Client: The target is a winged helix DNA-binding domain-containing protein from Candidatus Lokiarchaeota: MTTKNSDIKEKMDKIGGIDKIIHSTGRLKIISLLYGIEEADFVFIRGQTGLTWGNLSVQATKLEESGYIKIEKKYKRKKPLTIASLTKEGRLAFEKYRKQMQDVLNQD

The starting binder is this nanobody: QVQLQESGGGLVQPGGSLRLSCAASGSSFDSYLMGWYRQPPGKQREWVATIIFDFFLFYADSVKGRFAISRDNAKNTVYLQMNDLKPEDTAVYYCNAPSRGVQSWGQGTQVTVSS

Structure prediction before any mutation:
């Protein structure tokens, strides 16, 4: 038998400390991708996350404003590219978020 | 590099079910983000579902409640359980497992939903 009220309270306590910048469908997808590959252009990110261009732009900007990613505009072969890369702060924040969520999800 | 192989496609009647598999092989594989995409006839490839680690699951609105993504890390395999299939689900289904600095796509598996 599971202890329902005690388990629920413990899970809610852990969620109370969760990173609100990362805990968003769009931003979670972006930072998770960049954690694995470190940097990518927006075309690649959109294809891997399924976000619209507008939503990608808004969510990436919020991550940059929080210091979790760096957005750079570059040219390759005279074509403009928007490139996002994970910062050290973003990597550490995502690792903390992952551990917090894993603890919540792995409780009986 | 990483090789991906989709399987499990076929011909099925509306309302039926199929389970797709995407097995990874080749060099060491440790991608924690994997996804399913599909390309309907005459249309561009579209996103279907994403799994991050083994517990963040995301779906396109058109498949929510009918499709379920899962993975078995011991087998380096990701699955797409497709229920209540509709003619609109007819497409070539691709899996994708991006790795650091490299995109990986499989060859695809055909799903045809027709009476």
């Amino acid at each position: 038998m599971t202890t329902k009220n005690s388990d629920i309270k413990e899970k809610m306590d852990k969620i109370g400390g969760i990173d609100k910048i990362i805990h968003s469908t769009g931003r979670l997808k972006i930072i998770s991708l960049l954690y694995g590959i470190e940097e990518a252009d927006f075309v690649f990110i959109r294809g891997q996350t399924g976000l619209t261009w507008g939503n990608l732009s808004v969510q990436a900007t919020k991550l940059e404003e929080s210091g979790y990613i760096k957005i750079e505009k570059k040219y390759k072969r005279k074509k403009p590219l928007t490139i996002a890369s994970l910062t050290k702060e973003g990597r550490l924040a995502f690792e903390k978020y992952r551990k917090q969520m894993q603890d919540v999800l792995n409780q009986d | 590099q990483v090789q991906l192989q989709e399987s499990g496609g076929g011909l099925v009647q509306p309302g039926g079910s199929l389970r797709l598999s995407c097995a990874a092989s080749g060099s060491s594989f440790d991608s924690y983000l994997m996804g399913w995409y599909r390309q309907p006839p005459g249309k561009q490839r579209e996103w279907v579902a994403t799994i991050i680690f083994d517990f963040f699951l995301f779906y396109a609105d058109s498949v929510k409640g009918r499709f379920a993504i899962s993975r078995d890390n011991a087998k380096n395999t990701v699955y797409l359980q497709m229920n209540d299939l509709k003619p609109e689900d007819t497409a070539v289904y691709y899996c994708n497992a991006p790795s650091r600095g490299v995109q990986s796509w499989g060859q695809g598996t055909q799903v045809t939903v027709s009476s």

Where is the site?

Consultant: It is a mostly helical surface spanning the target's His23 to Gly50 and Phe94 to Leu105. All structures and binding outcomes here are computed, not measured. Numbering runs sequentially along each chain, with no antibody scheme. Substitutions are in the binder, and each mutant is compared with the template, the best design so far. For now that is the starting nanobody, which has no reliable modelled pose.

Client: Is the effect of Tyr32Lys, in CDR1, on affinity positive, negative or null?

Consultant: Negative, by prediction. An aromatic ring gives way to a flexible positive chain, but neither version docks convincingly, so no contact explains it.

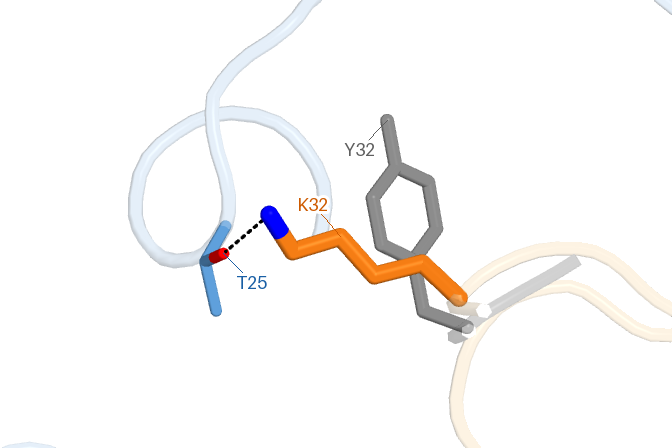
Tyr32Lys near target Thr25, with the old binder laid onto the new pose, the old side chain gray, the new one orange and target residues blue. These views use one predicted model apiece and draw its polar contacts as dashes; the text goes by what most predictions agree on, which may be fewer bonds.

Client: What does Phe53Leu, in CDR2, do to complex formation?

Consultant: Complex formation is predicted to be disfavoured. The position stays hydrophobic, but with no settled pose, the cause is unclear.

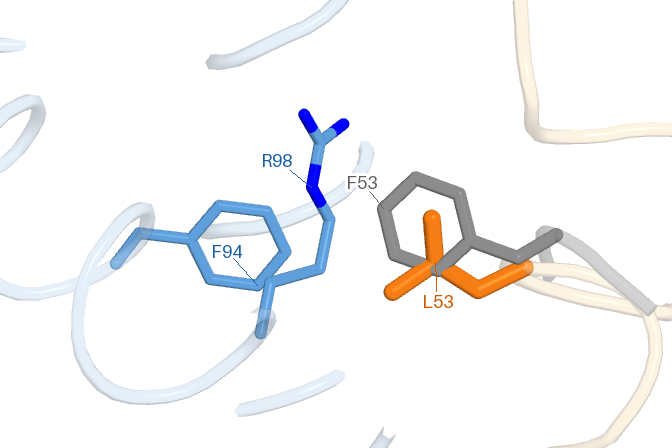
Phe53Leu with target Phe94 and Arg98.

Client: Would you expect Tyr32Asn to destabilise the complex?

Consultant: Yes, that is the prediction. The smaller polar amide leaves the binder's placement as uncertain as before.

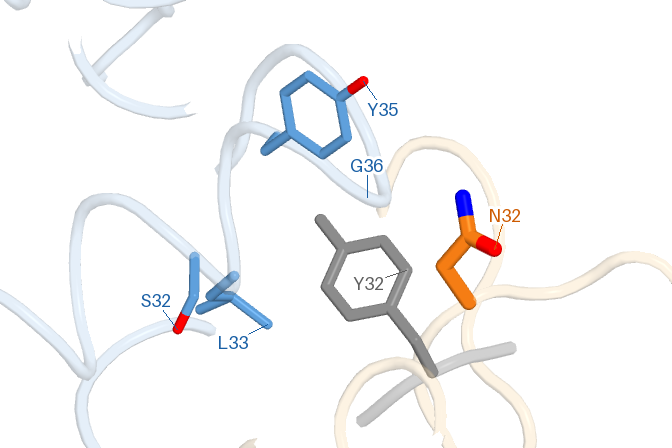
Tyr32Asn with target Ser32, Leu33, Tyr35 and Gly36.

Client: Is the Tyr32Trp mutant a poorer binder than the template?

Consultant: Yes, a poorer one in the model. A larger ring yields no trustworthy pose either, so its contacts tell us little.

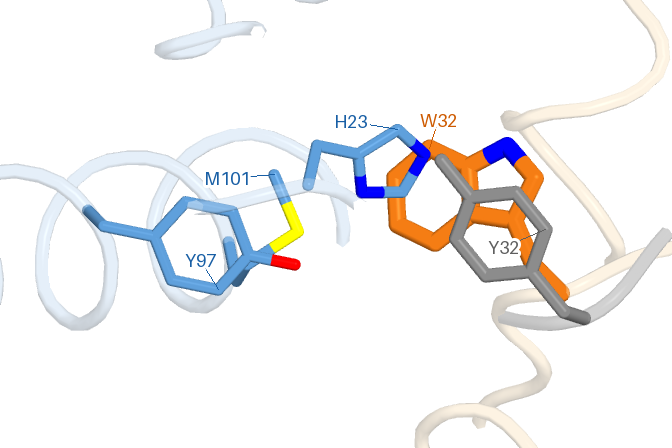
Tyr32Trp near target His23, Tyr97 and Met101, with the old binder laid onto the new pose.

Client: Which way does Ile52Lys, in CDR2, move affinity?

Consultant: The predicted effect is negative. Charge replaces a hydrophobic side chain, and the binder still finds no definite position. The template stays.

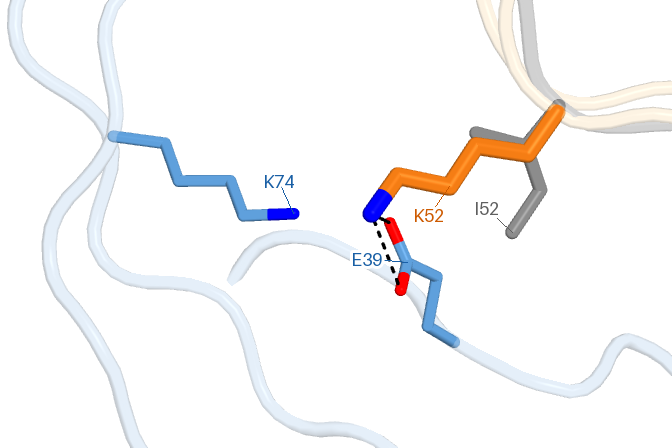
Ile52Lys near target Glu39 and Lys74, with the old binder laid onto the new pose.

Client: Predict the outcome of Leu33Phe, in CDR1, on complex formation.

Consultant: It is predicted to be strongly favoured, and this mutant becomes the template. A credible pose appears, with Phe33 resting against the target's Lys29, Ser32 and Leu33. The broad, rigid ring probably covers this helical face better than leucine and anchors the binder.

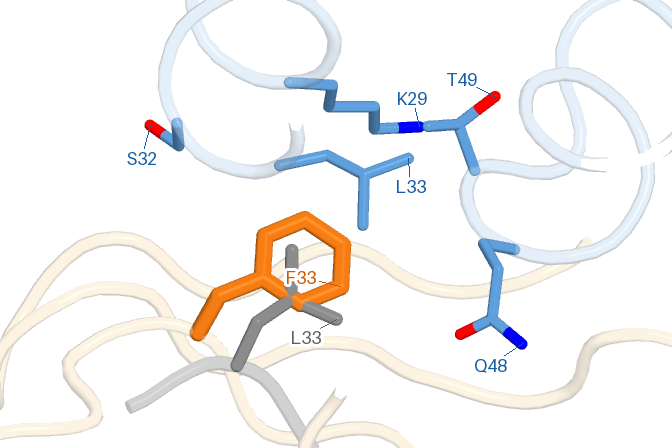
Leu33Phe with target Lys29, Ser32, Leu33, Gln48 and Thr49.

Client: On this template, would Phe53Leu destabilise the complex?

Consultant: No, it is predicted to stabilise it, and is carried forward. Phe53 touches the target's Phe94 and Arg98; Leu53 keeps both and adds Tyr97, perhaps fitting more closely among them. Binder Phe33 also reaches target Thr49, although binder Arg100 nears the like-charged target Arg91. The same substitution loses before there is a stable pose, so its value apparently depends on the anchor.

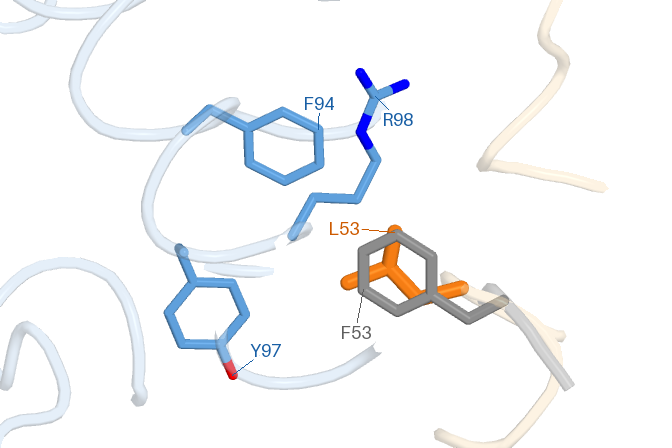
Phe53Leu with target Phe94, Tyr97 and Arg98.

Client: Does Phe33Ser make a poorer binder?

Consultant: Yes, a far poorer one by prediction. The ring's packing against target Leu33, Gln48 and Thr49 goes, and the reliable pose with it. Serine presumably offers too little nonpolar surface for an anchor.

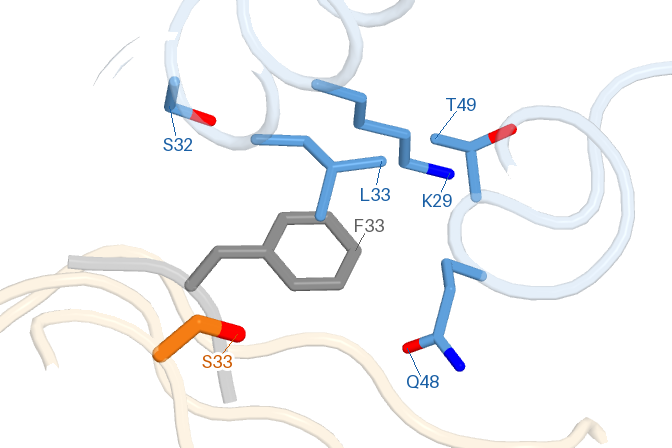
Phe33Ser with target Lys29, Ser32, Leu33, Gln48 and Thr49.

Client: Is the effect of Leu53Ile positive, negative or null?

Consultant: Negative for predicted affinity. Both isomers touch target Phe94, Tyr97 and Arg98, so the contacts don't explain it. Isoleucine branches nearer the backbone and may fit less comfortably.

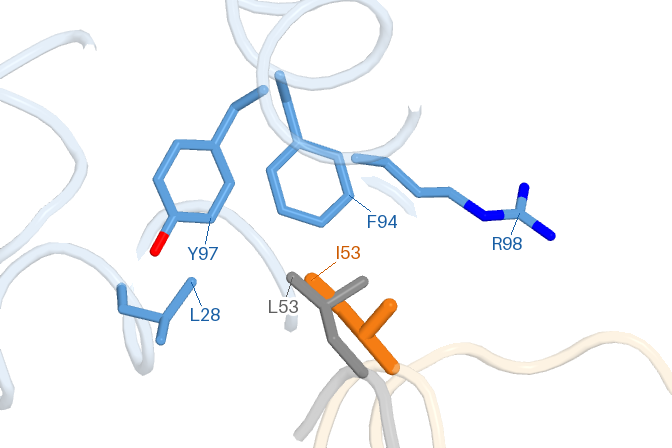
Leu53Ile with target Leu28, Phe94, Tyr97 and Arg98.

Client: How does Tyr32Arg affect complex formation?

Consultant: It is strongly disfavoured in the model. Tyr32 lies against the target's Tyr35, Phe94 and Arg98, and hydrogen-bonds to that arginine. Arg32 holds no lasting contact, possibly because Arg98 repels it. Binder Arg100 also moves away from target Ile37 and Arg91.

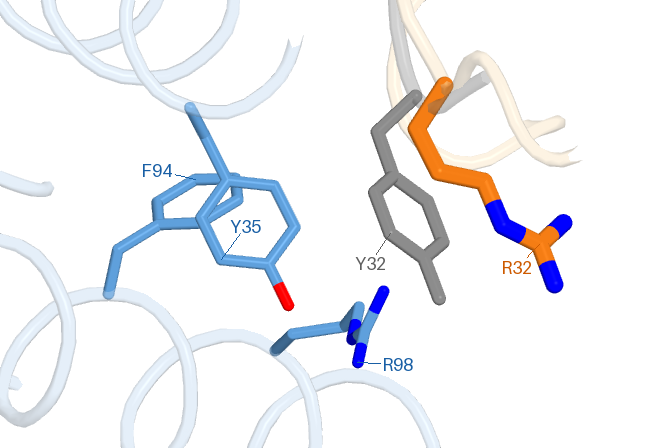
Tyr32Arg with target Tyr35, Phe94 and Arg98.

Client: Would you expect Arg100Glu, in CDR3, to destabilise the complex?

Consultant: Yes, severely, according to the prediction. Arg100 makes a backbone-to-backbone hydrogen bond with target Gly36 and leans on target Ile37. Glutamate might seem a better neighbour for target Arg91, yet the pose becomes unreliable. Repulsion from target Glu38 is a plausible cause.

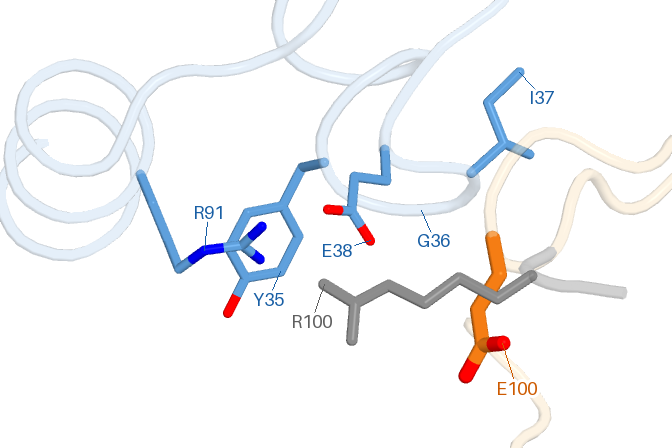
Arg100Glu laid onto the earlier design's pose, with target Tyr35, Gly36, Ile37, Glu38 and Arg91.

Client: Is Tyr32Ser a poorer binder than the template?

Consultant: No, it is a better predicted binder and becomes the template. Serine keeps only the contact with target Phe94, giving up Tyr35 and the hydrogen bond to Arg98. Meanwhile binder Pro98 gains target Ile37 and Phe44, and binder Arg100 leaves Ile37 and the like-charged Arg91. Removing the ring may let CDR3 settle better, so a residue's own contacts are only part of its worth.

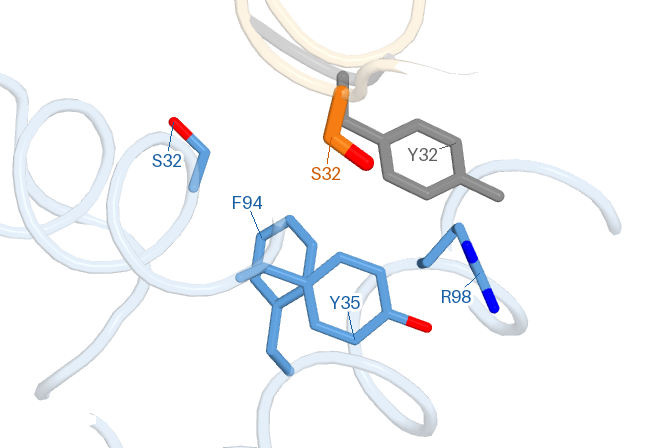
Tyr32Ser with target Ser32, Tyr35, Phe94 and Arg98.

Client: What is the effect on affinity of Phe55Ile/Gln103Val, in CDR2 and CDR3?

Consultant: Positive, by prediction, and both are carried forward. Ile55 keeps phenylalanine's contacts with target Met101 and Leu105 but drops Ile8. Gln103 has no consistent partner, whereas Val103 sits against target Ile37 and Phe44, a natural hydrophobic match. At target Gln48, binder Asn96 takes over hydrogen bonding from Tyr37, and Trp105 takes over packing from Pro98. Since the substitutions arrive together, neither can be credited alone.

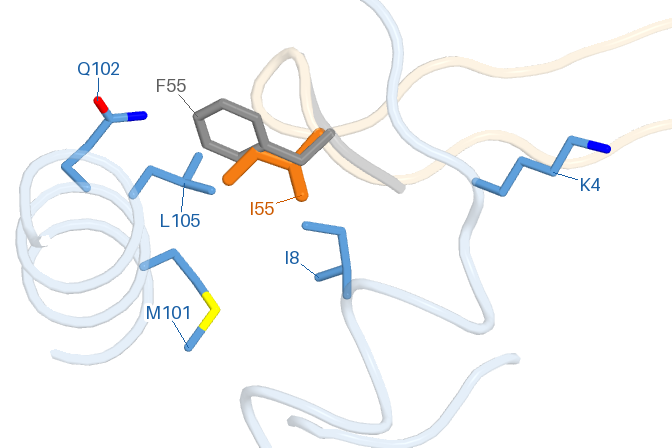
Phe55Ile with target Lys4, Ile8, Met101, Gln102 and Leu105.

Client: Predict the outcome of Asp54Lys, in CDR2.

Consultant: It is predicted to leave complex formation essentially unaffected, so the template stays. Neither side chain engages the target steadily, which probably explains why reversing the charge matters so little.

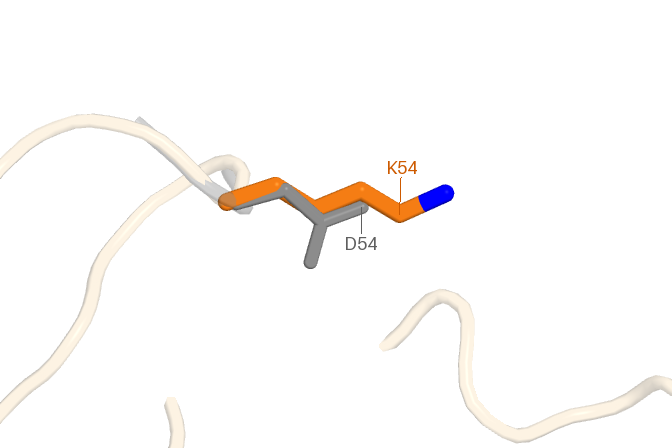
Asp54Lys, with no target residue close enough to be drawn.

Client: Would Pro98Leu/Arg100Gly, both in CDR3, destabilise the complex?

Consultant: Yes, a large destabilisation is predicted. In the template, Pro98 nestles against target Leu33, Ile37 and Phe44, while the Arg100 backbone bonds to target Gly36. The mutant has no dependable pose. Losing proline and adding glycine could each loosen the loop, and their effects can't be separated.

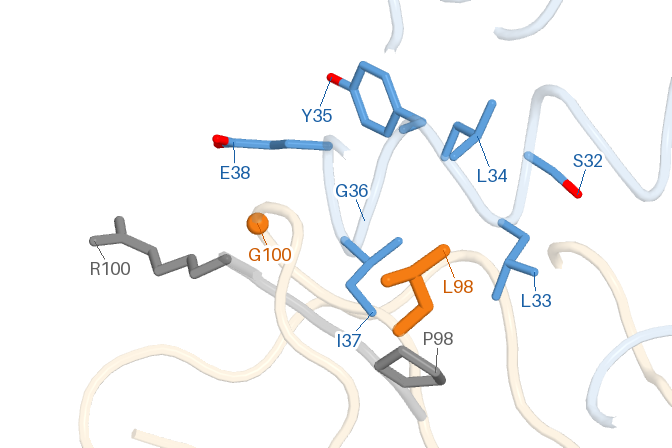
Pro98Leu/Arg100Gly laid onto the earlier design's pose, with target Ser32 through Glu38.

Client: Is the Arg100Lys mutant a poorer binder?

Consultant: No, it is predicted to be about equivalent, and is not adopted. Lysine preserves the backbone bond to target Gly36 and adds a salt bridge to target Glu38, while binder Leu57 picks up target Thr3. An exposed salt bridge may barely repay the water it displaces. Either positive residue seems to serve here, unlike glutamate.

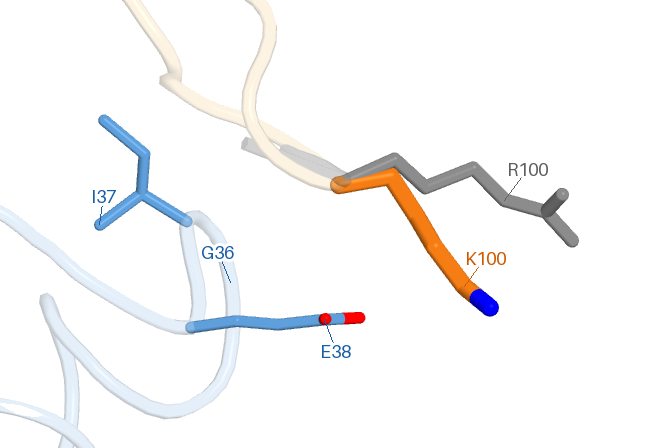
Arg100Lys with target Gly36, Ile37 and Glu38.

Client: Is the effect of Gly101Pro, in CDR3, positive, negative or null?

Consultant: Roughly null for predicted affinity, so glycine stays. It only grazes target Ile37, and proline has no persistent contact. Binder Arg100 regains Ile37, and target Gln48 switches from binder Asn96 and Trp105 back to Tyr37 and Pro98. Those arrangements look interchangeable.

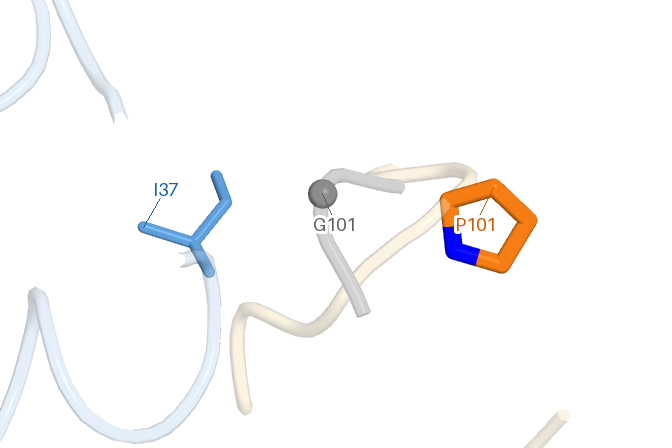
Gly101Pro with target Ile37.

Client: What does Leu53Gly do to complex formation?

Consultant: It is predicted to be heavily disfavoured. Glycine has no side chain to hold target Phe94, Tyr97 and Arg98, and the losses spread: binder Phe33 leaves target Ser32, binder Phe56 leaves target His23, and binder Pro98 leaves target Ile37. Renewed contacts from binder Tyr37 and Pro98 to target Gln48 don't compensate. Leu53 appears to help seat the whole interface.

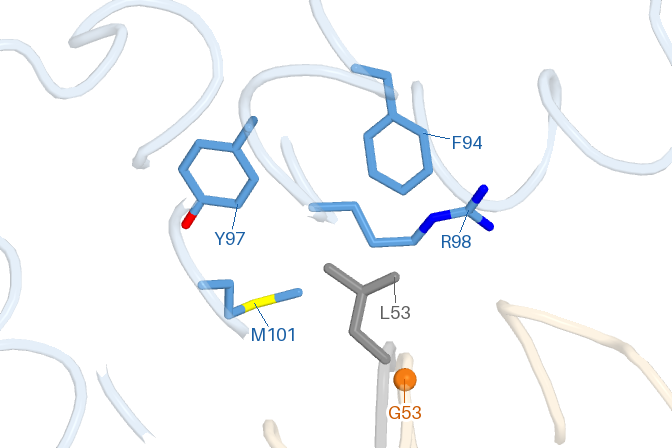
Leu53Gly with target Phe94, Tyr97, Arg98 and Met101.

Client: Would you expect Ser32Thr to destabilise the complex?

Consultant: No, computed stability stays about the same, and serine remains. Threonine keeps target Phe94, adds Tyr35 and Arg98, and hydrogen-bonds to the backbone of the target's own Ser32. The extra contacts bring no clear gain, but both small hydroxyl side chains seem to fit.

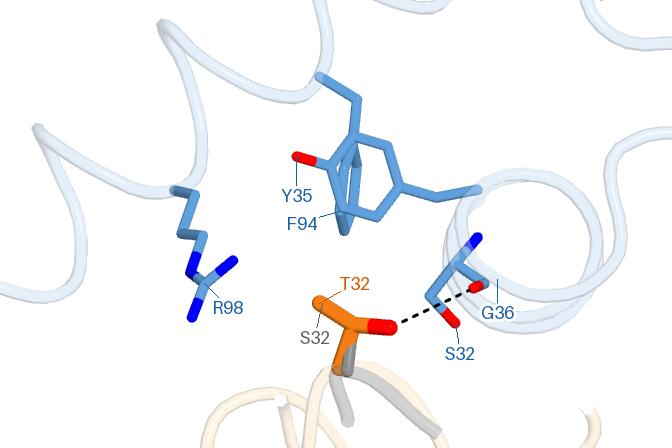
Ser32Thr with target Ser32, Tyr35, Gly36, Phe94 and Arg98.

Client: Which design is best overall?

Consultant: The one carrying Tyr32Ser/Leu33Phe/Phe53Leu/Phe55Ile/Gln103Val. It is predicted to bind far better than the start, with a confidently modelled interface. Its sequence is: QVQLQESGGGLVQPGGSLRLSCAASGSSFDSSFMGWYRQPPGKQREWVATIILDIFLFYADSVKGRFAISRDNAKNTVYLQMNDLKPEDTAVYYCNAPSRGVVSWGQGTQVTVSS

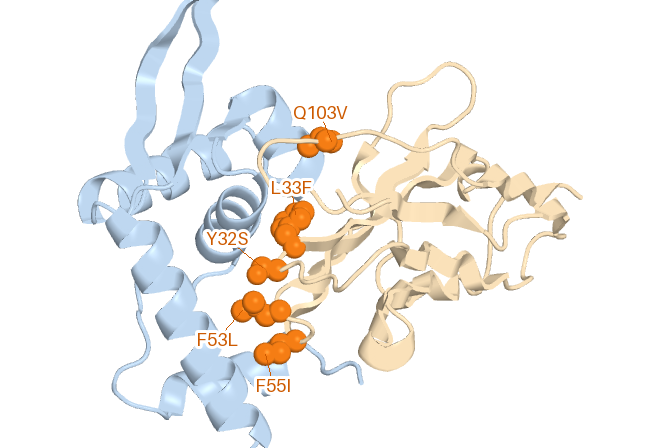
The whole final complex, with the target pale blue, the binder pale orange and side chains that differ from the start as orange spheres.

Client: So what does this target want from a binder?

Consultant: The predictions favour hydrophobic packing around two anchors. Binder position 33 wants phenylalanine, spanning target Lys29, Ser32, Leu33, Gln48 and Thr49. With that in place, position 53 wants leucine against target Phe94, Tyr97 and Arg98, ahead of phenylalanine or isoleucine. Beside them, position 32 does best with serine or threonine.

In CDR3, the models favour keeping Pro98 on target Ile37 and Phe44, and arginine or lysine at 100, its backbone bonded to target Gly36. Val103 on that same hydrophobic patch and Ile55 on target Met101 and Leu105 are supported as a pair. Binder Ile52, Phe56 and Phe58 add packing between target His23 and Ser32, and framework Trp47 meets target Thr49 and Gly50, though none is varied in the docked pose. Positions 54 and 101 tolerate the substitutions tried.

The predictions argue against stripping either anchor down to a tiny residue, replacing Pro98 and Arg100 together with leucine and glycine, or placing a charge beside its like: arginine at 32 near target Arg98, or glutamate at 100 near target Glu38.